A binder to this bacterial four-helix bundle protein faces a helical surface of mixed chemistry. Leucine, isoleucine and proline lie among lysines, arginine and glutamates, so nonpolar groups must be covered without stranding the neighbouring charges. All structures and outcomes here are computed predictions, not measurements.

Target sequence: MIYNLHMSETKESLEKRLKLFCFEIVKLTRSLPKTEENKIFGRQIIRSASSIGANYAEAVYGQTRQEFLHCMSISRKETNETLYWLEMILFVNPGYNIKINPLLEENKQILKIFISSIKTIHKNNSK

Starting nanobody sequence: QVQLVESGGGLVQPGRSLRLSCAASGYTISDDAMAWYRQAPGKQRELVASILPSGSAGYADSVKGRFTISRDNGKNTVYLQMNSLKPEDTAVYYCNVLFTDYWGQGTQVTVSS

Predicted starting complex, target first:
Amino acid sequence: MIYNLHMSETKESLEKRLKLFCFEIVKLTRSLPKTEENKIFGRQIIRSASSIGANYAEAVYGQTRQEFLHCMSISRKETNETLYWLEMILFVNPGYNIKINPLLEENKQILKIFISSIKTIHKNNSK
Amino acid sequence: QVQLVESGGGLVQPGRSLRLSCAASGYTISDDAMAWYRQAPGKQRELVASILPSGSAGYADSVKGRFTISRDNGKNTVYLQMNSLKPEDTAVYYCNVLFTDYWGQGTQVTVSS
Repeated sequence: MIYNLHMSETKESLEKRLKLFCFEIVKLTRSLPKTEENKIFGRQIIRSASSIGANYAEAVYGQTRQEFLHCMSISRKETNETLYWLEMILFVNPGYNIKINPLLEENKQILKIFISSIKTIHKNNSK
Repeated sequence: QVQLVESGGGLVQPGRSLRLSCAASGYTISDDAMAWYRQAPGKQRELVASILPSGSAGYADSVKGRFTISRDNGKNTVYLQMNSLKPEDTAVYYCNVLFTDYWGQGTQVTVSS
């Protein structure tokens, strides 16, 4: 049965997209040379990338607009932090640019999704 | 067992277009990043384009603006649209599940007048 399919599909679609983004980051970190900086940056990016999806999943279960906005804001912050770690990993592994560039683009698109969603919540609040 | 089968290669004149296909069997690729590599005779295999499950893509500088990677998860297939082909694009093109050792057998692309 199709019921509010557009909104429901969008939430489930984003949850899966965030998991798959994190999985590709895990695969990236496994492929890096085993240097101290790659170990450190790899641990940081796995934490931040996995937190994007975890906080979004919590937002989906939120009972109030305030709870939803709070969790969404954390996901946005973790998305921005993940972008930072991708750039650091690229800086110390310059031969990885073609492999990392689609992750950078995906990261920026995810960030736009959260920024836009948070902005929409604020607009609806001021009607 | 993952099987990747490339098709669509051939001989074309400079400036023309080709579309490569990579069909996967024994494995659903919709959740994986996919890539096209190429190898010219006597050269090392090079990454040409990659695409995430979301559709976000990356390209080598030498093909940016001319090549487009895309995917159709319903057909379990990845494509490489190659426009404005140049002789230096001549190579065997390979499909790959990015970050893995799963490779196709390759399809020859030859760009010559």

Numbering runs sequentially along each chain, without an antibody scheme, and all substitutions are in the binder. Initially, binder CDR1 residues D31 and D32 form salt bridges with target K16 and K27. CDR2 residue L52 covers target P102, L103 and E106, framework L47 meets target I98 and K99, and CDR3 residue F99 rests against target K27, L28 and K99.

The first variant, D31->N + L52->Y + A57->Y, is more likely to bind than the start, by the model. N31 stays against target L20 but gives up the salt bridge to K16. Y52 keeps target P102 and L103, trades E106 for E24, and hydrogen-bonds to the K99 backbone, while Y57 only grazes P102. Binder S50 also gains a hydrogen bond to the target I98 backbone. These backbone bonds may outweigh the lost ion pair, although no substitution is isolated. All three carry forward into the running best.

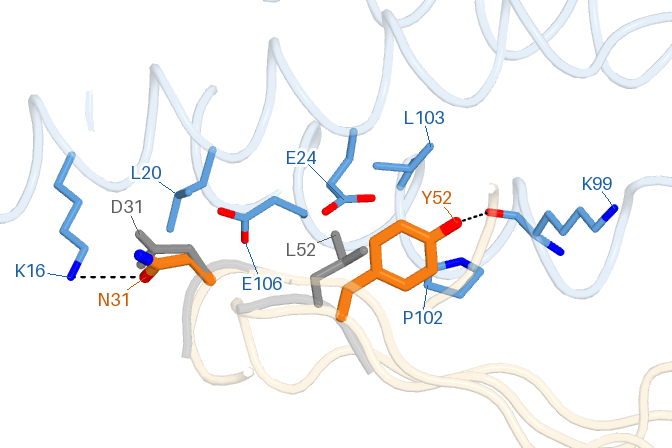
L52->Y and D31->N near target K16, L20, E24, K99 and P102, with old side chains gray, new ones orange and target residues blue. Dashes in these pictures mark polar contacts in a single prediction; some don't hold up in repeat predictions, and the text doesn't count them.

Y52->L + S56->I + F99->G gives a large predicted loss, with no reliable placement of the binder. Glycine removes the ring that covered target K27, L28, S31 and K99, and isoleucine adds branched bulk beside target P102. Since L52 is accommodated in the start, these two are the likelier causes.

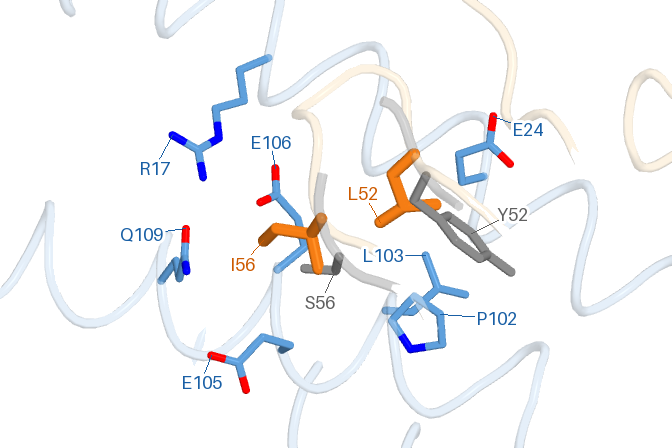
Y52->L and S56->I near target E24, P102, L103 and E106.

With F99->Y alone, the modelled interaction gets stronger, and this variant becomes the running best. The ring meets the same target residues, K27, L28, S31 and K99, and binder Y52 now also leans on target K99. Binder D32 is no longer close to the like-charged target E24, although binder A33 loses its backbone hydrogen bond to that glutamate. A hydroxyl may suit the polar rim around target L28, but it makes no evident hydrogen bond, so the contacts explain the gain only partly.

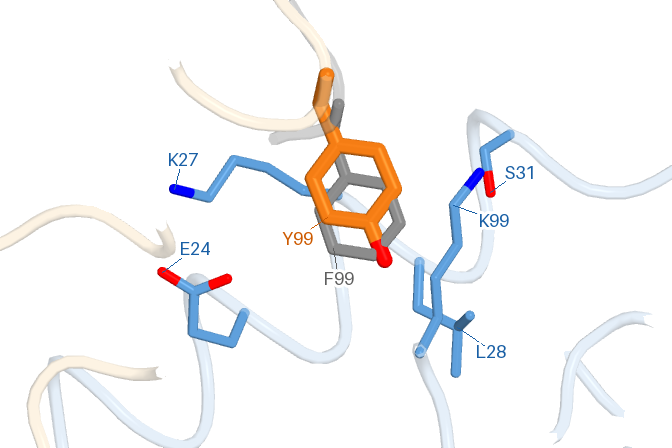
F99->Y among target K27, L28, S31 and K99.

N31->T + S54->N + Y99->F is predicted to be very harmful, leaving the binding mode unresolved. It alters the residues facing target L20 and E106 and removes the new hydroxyl. Earlier designs dock with F99, so that reversal alone seems an insufficient explanation.

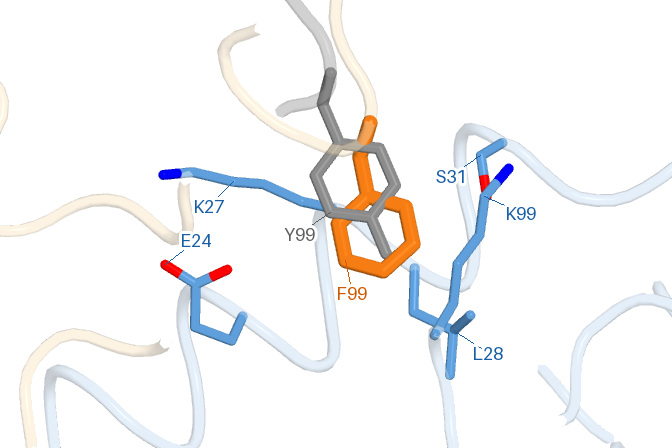
Y99->F beside target K27, L28, S31 and K99.

The single substitution Y99->T makes the binder far less likely to bind, by the model, and no dependable complex emerges. Threonine retains a hydroxyl, but its short, branched side chain presumably cannot span target L28 and the hydrocarbon stems of K27 and K99.

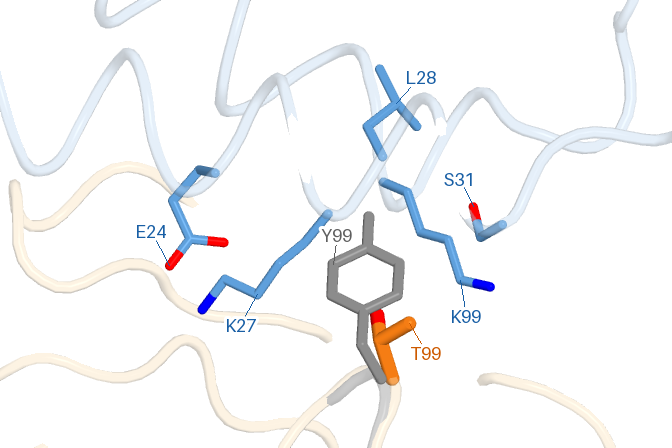
Y99->T, overlaid on the earlier design's pose, with target K27, L28, S31 and K99.

For S56->A + L98->V + Y99->V, the predicted loss is large and the docking uncertain. S56 had rested against target P102 and E105, and binder L98 and Y99 had both touched target K99. Shortening the two CDR3 side chains probably uncovers that lysine and the adjacent patch.

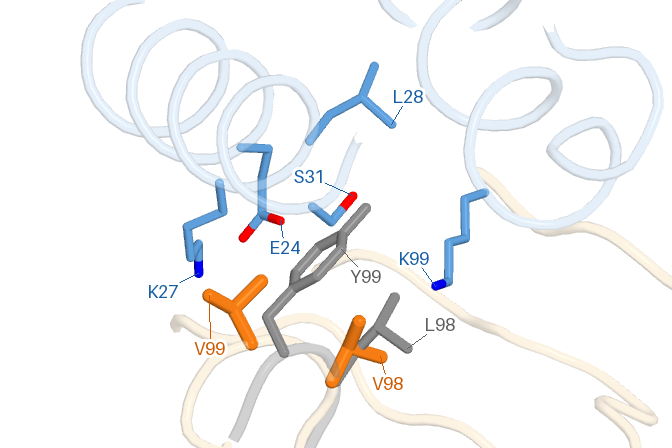
Y99->V and L98->V, superposed on the earlier design's pose, near target K27, L28 and K99.

The modelled interaction gets much weaker with S50->A + S54->D + Y99->T, which has no settled geometry. A50 lacks the hydroxyl that could bond to the target I98 backbone, and D54 would put a negative charge by target E106. Neither can be judged here, because T99 is already disruptive alone.

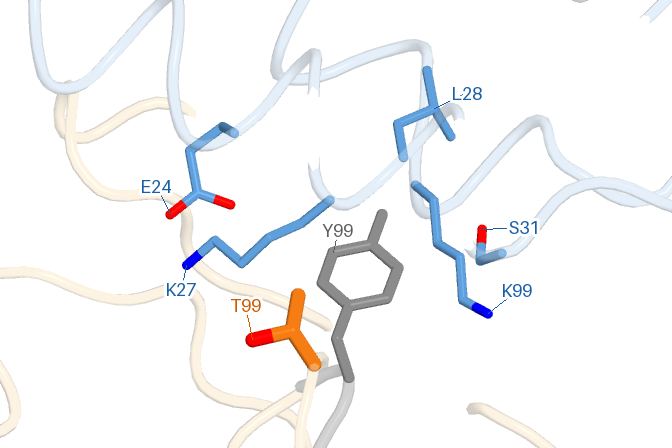
Y99->T, placed in the earlier design's pose, facing target K27, L28 and K99.

P53->W + S54->Y + Y57->E is predicted to be strongly harmful. The binder still docks: W53 moves from target E24 to R17 and L20, Y54 touches P102 and E106 and hydrogen-bonds to the P102 backbone, and E57 remains peripheral. However, binder N31 leaves target L20, binder D32 loses its salt bridge to target K27, and binder Y52 parts from the target K99 side chain. The bulky rings appear to win local contacts by displacing the rest of the interface.

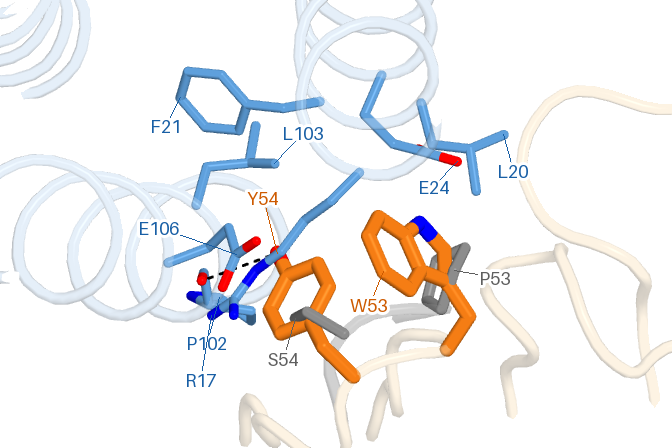
P53->W and S54->Y near target R17, L20, E24, P102 and E106.

A33->R alone brings a large predicted loss, and the model cannot place the binder with confidence. The CDR1 alanine only brushes target E24, so arginine might seem a natural partner for that acid. More probably there is too little room, and target K99 may repel the added charge.

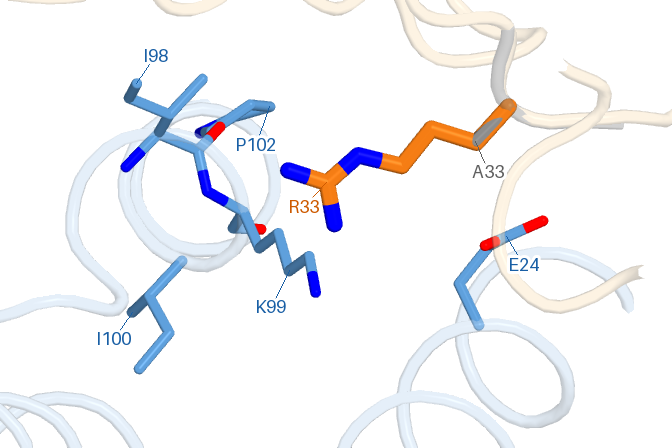
A33->R, overlaid on the earlier design's pose, near target E24, I98 and K99.

By the model, S54->R + G58->A + Y99->F is much less likely to bind, and its orientation is undetermined. R54 could in principle pair with target E106, but no such benefit appears. A58 adds a methyl where glycine skirts target I98 and P102, and F99 again lacks the hydroxyl. Their shares cannot be separated.

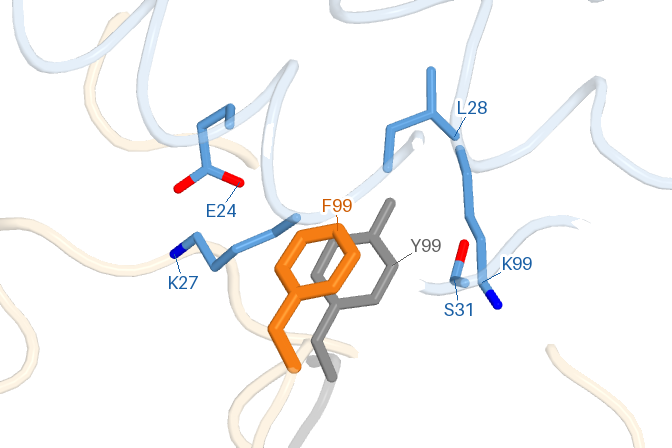
Y99->F, superposed on the earlier design's pose, with target K27, L28 and K99.

G58->L is predicted to be very harmful on its own, with no credible complex. Although target I98 and P102 are nonpolar, the glycine's light contact with them may mark a narrow gap that leucine cannot enter.

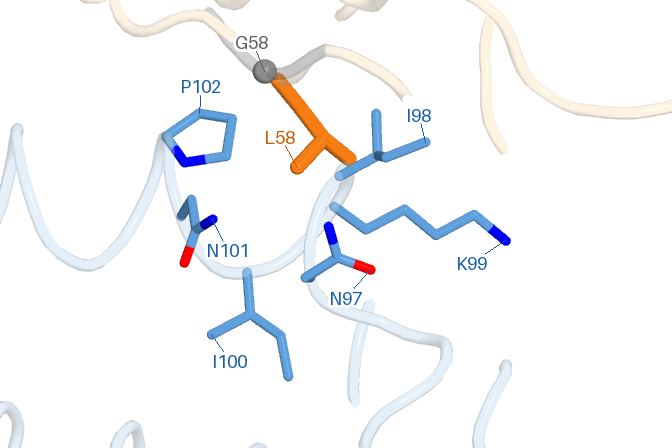
G58->L, placed in the earlier design's pose, beside target N97, I98 and P102.

With G58->Y, the modelled interaction also gets much weaker and loses its defined arrangement. Aliphatic and aromatic replacements thus fare alike, suggesting that this CDR2 position needs glycine's small size or its backbone flexibility.

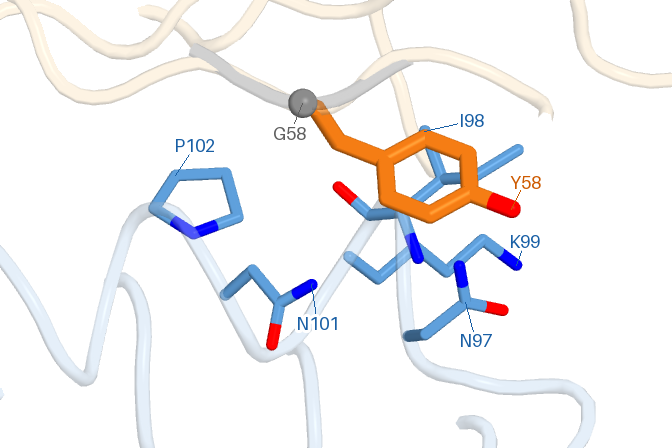
G58->Y, overlaid on the earlier design's pose, beside target N97, I98 and P102.

Y99->V, now by itself, gives a large predicted loss and no trustworthy docking. Valine resembles threonine in shape but is wholly nonpolar, so their shared result points to reach and shape more than polarity. It could also account for the earlier variant containing V99.

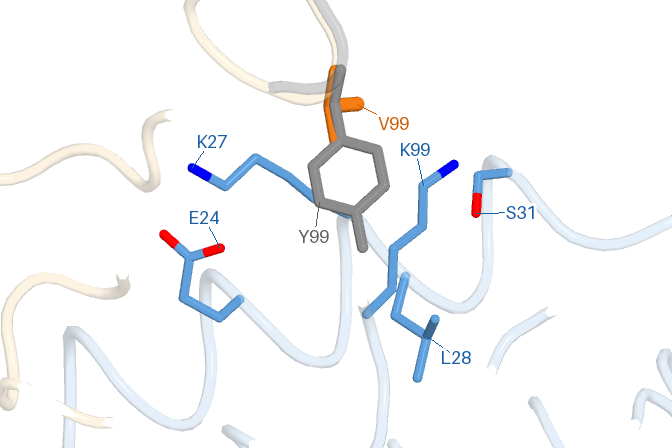
Y99->V, superposed on the earlier design's pose, among target K27, L28, S31 and K99.

D32->N + Y52->L + Y57->A is less likely to bind than the running best, by the model. N32 reduces the salt bridge with target K27 to a hydrogen bond. L52 covers target P102, L103 and E106 but loses E24 and K99, and A57 makes no lasting contact. Binder A33 regains its backbone bond to target E24, while binder S50 loses its bond to target I98. Weaker polar anchoring is a plausible cause.

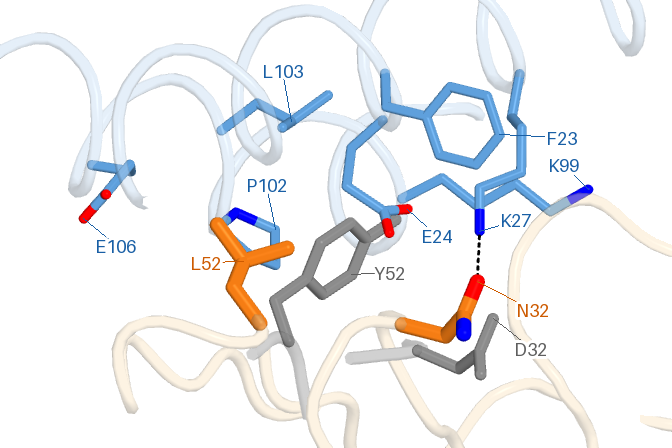
Y52->L and D32->N near target E24, K27, K99, P102 and L103.

Y52->I + Y57->A + L98->M yields a predicted gain and becomes the running best. I52 covers target P102, L103 and E106, as leucine did, A57 skims P102 and E105, and M98 takes over the contact with target K99. Binder P53 reaches target L20, and binder S54 now hydrogen-bonds to target E106. Tyrosine is therefore dispensable at binder positions 52 and 57. Unlike the preceding variant, this one keeps D32 and the bond from binder S50, but the contribution of each substitution is unknown.

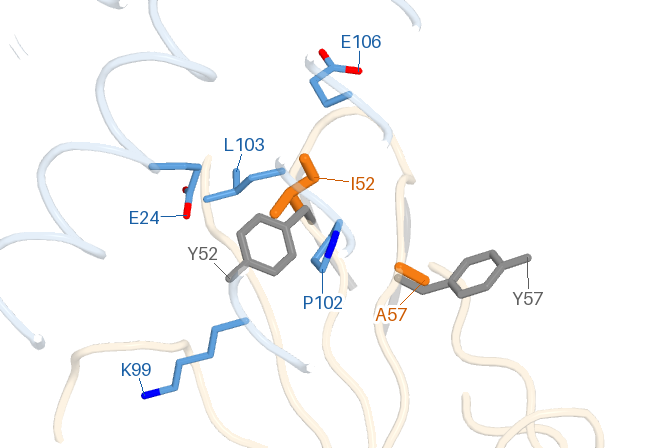
Y52->I and Y57->A near target K99, P102, L103 and E106.

A33->Y + S50->W + Y99->W is predicted to be severely harmful, and no convincing complex forms. Large rings replace the alanine beside target E24 and the serine bonded to target I98, while the ring over target L28 grows. Crowding is likely, but tryptophan at binder position 99 is not tested alone.

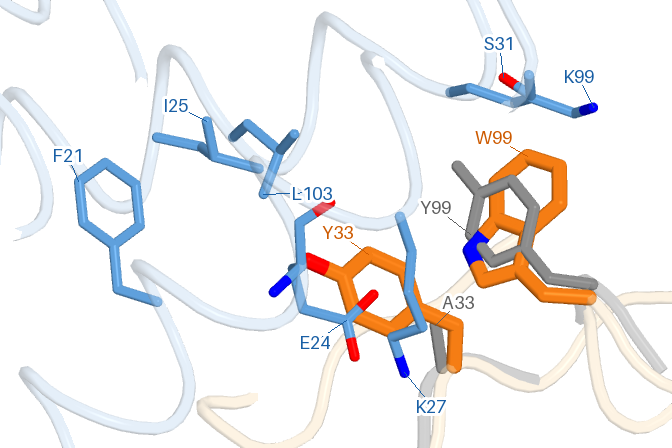
Y99->W and A33->Y, placed in the earlier design's pose, near target E24, K27, S31 and K99.

The modelled interaction gets weaker with N31->D + Y59->M + Y99->D. D31 restores the salt bridge to target K16, and M59 stays marginal beside target N97 and I98. D99 forms a salt bridge with target K99 but abandons K27, L28 and S31. Charge pairing may preserve the docking that threonine and valine lose, yet it apparently does not replace the ring's coverage.

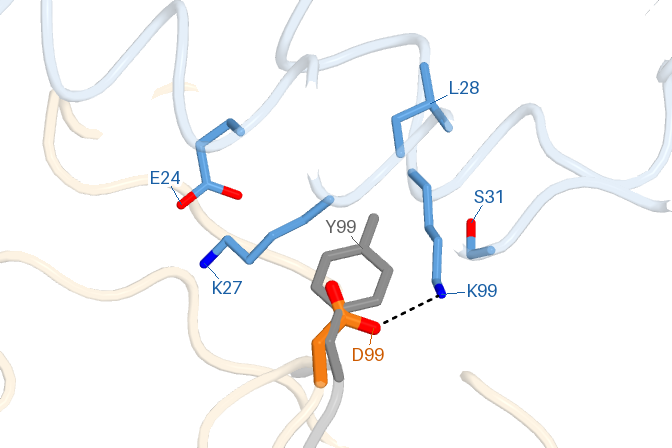
Y99->D among target K27, L28, S31 and K99.

The best design overall is the variant made by Y52->I + Y57->A + L98->M. It differs from the start by D31->N + L52->I + L98->M + F99->Y, has a confidently modelled interface, and is far more likely to bind, by the model.

Final sequence: QVQLVESGGGLVQPGRSLRLSCAASGYTISNDAMAWYRQAPGKQRELVASIIPSGSAGYADSVKGRFTISRDNGKNTVYLQMNSLKPEDTAVYYCNVMYTDYWGQGTQVTVSS

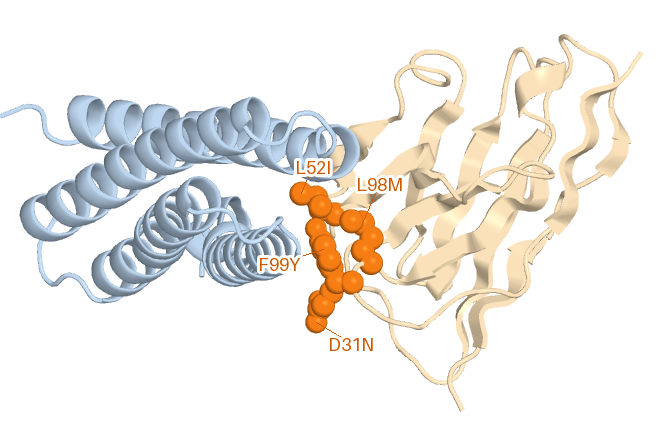
The final complex, with the target pale blue, the binder pale orange and side chains that differ from the start as orange spheres.

The predictions favor an aromatic ring at binder position 99, with tyrosine preferred to phenylalanine, spanning target K27, L28, S31 and K99. They favor a hydrophobic side chain at binder position 52 over target P102 and L103, isoleucine in the best design, with binder L47 and M98 against target K99 and binder N31 and P53 against target L20. Small serines at binder positions 50 and 54 supply hydrogen bonds to the target I98 backbone and to E106, and binder A33 and G58 are best left small. The predictions disfavor short side chains at binder position 99, bulky additions around binder positions 53 and 54, and salt bridges gained at the expense of nonpolar coverage.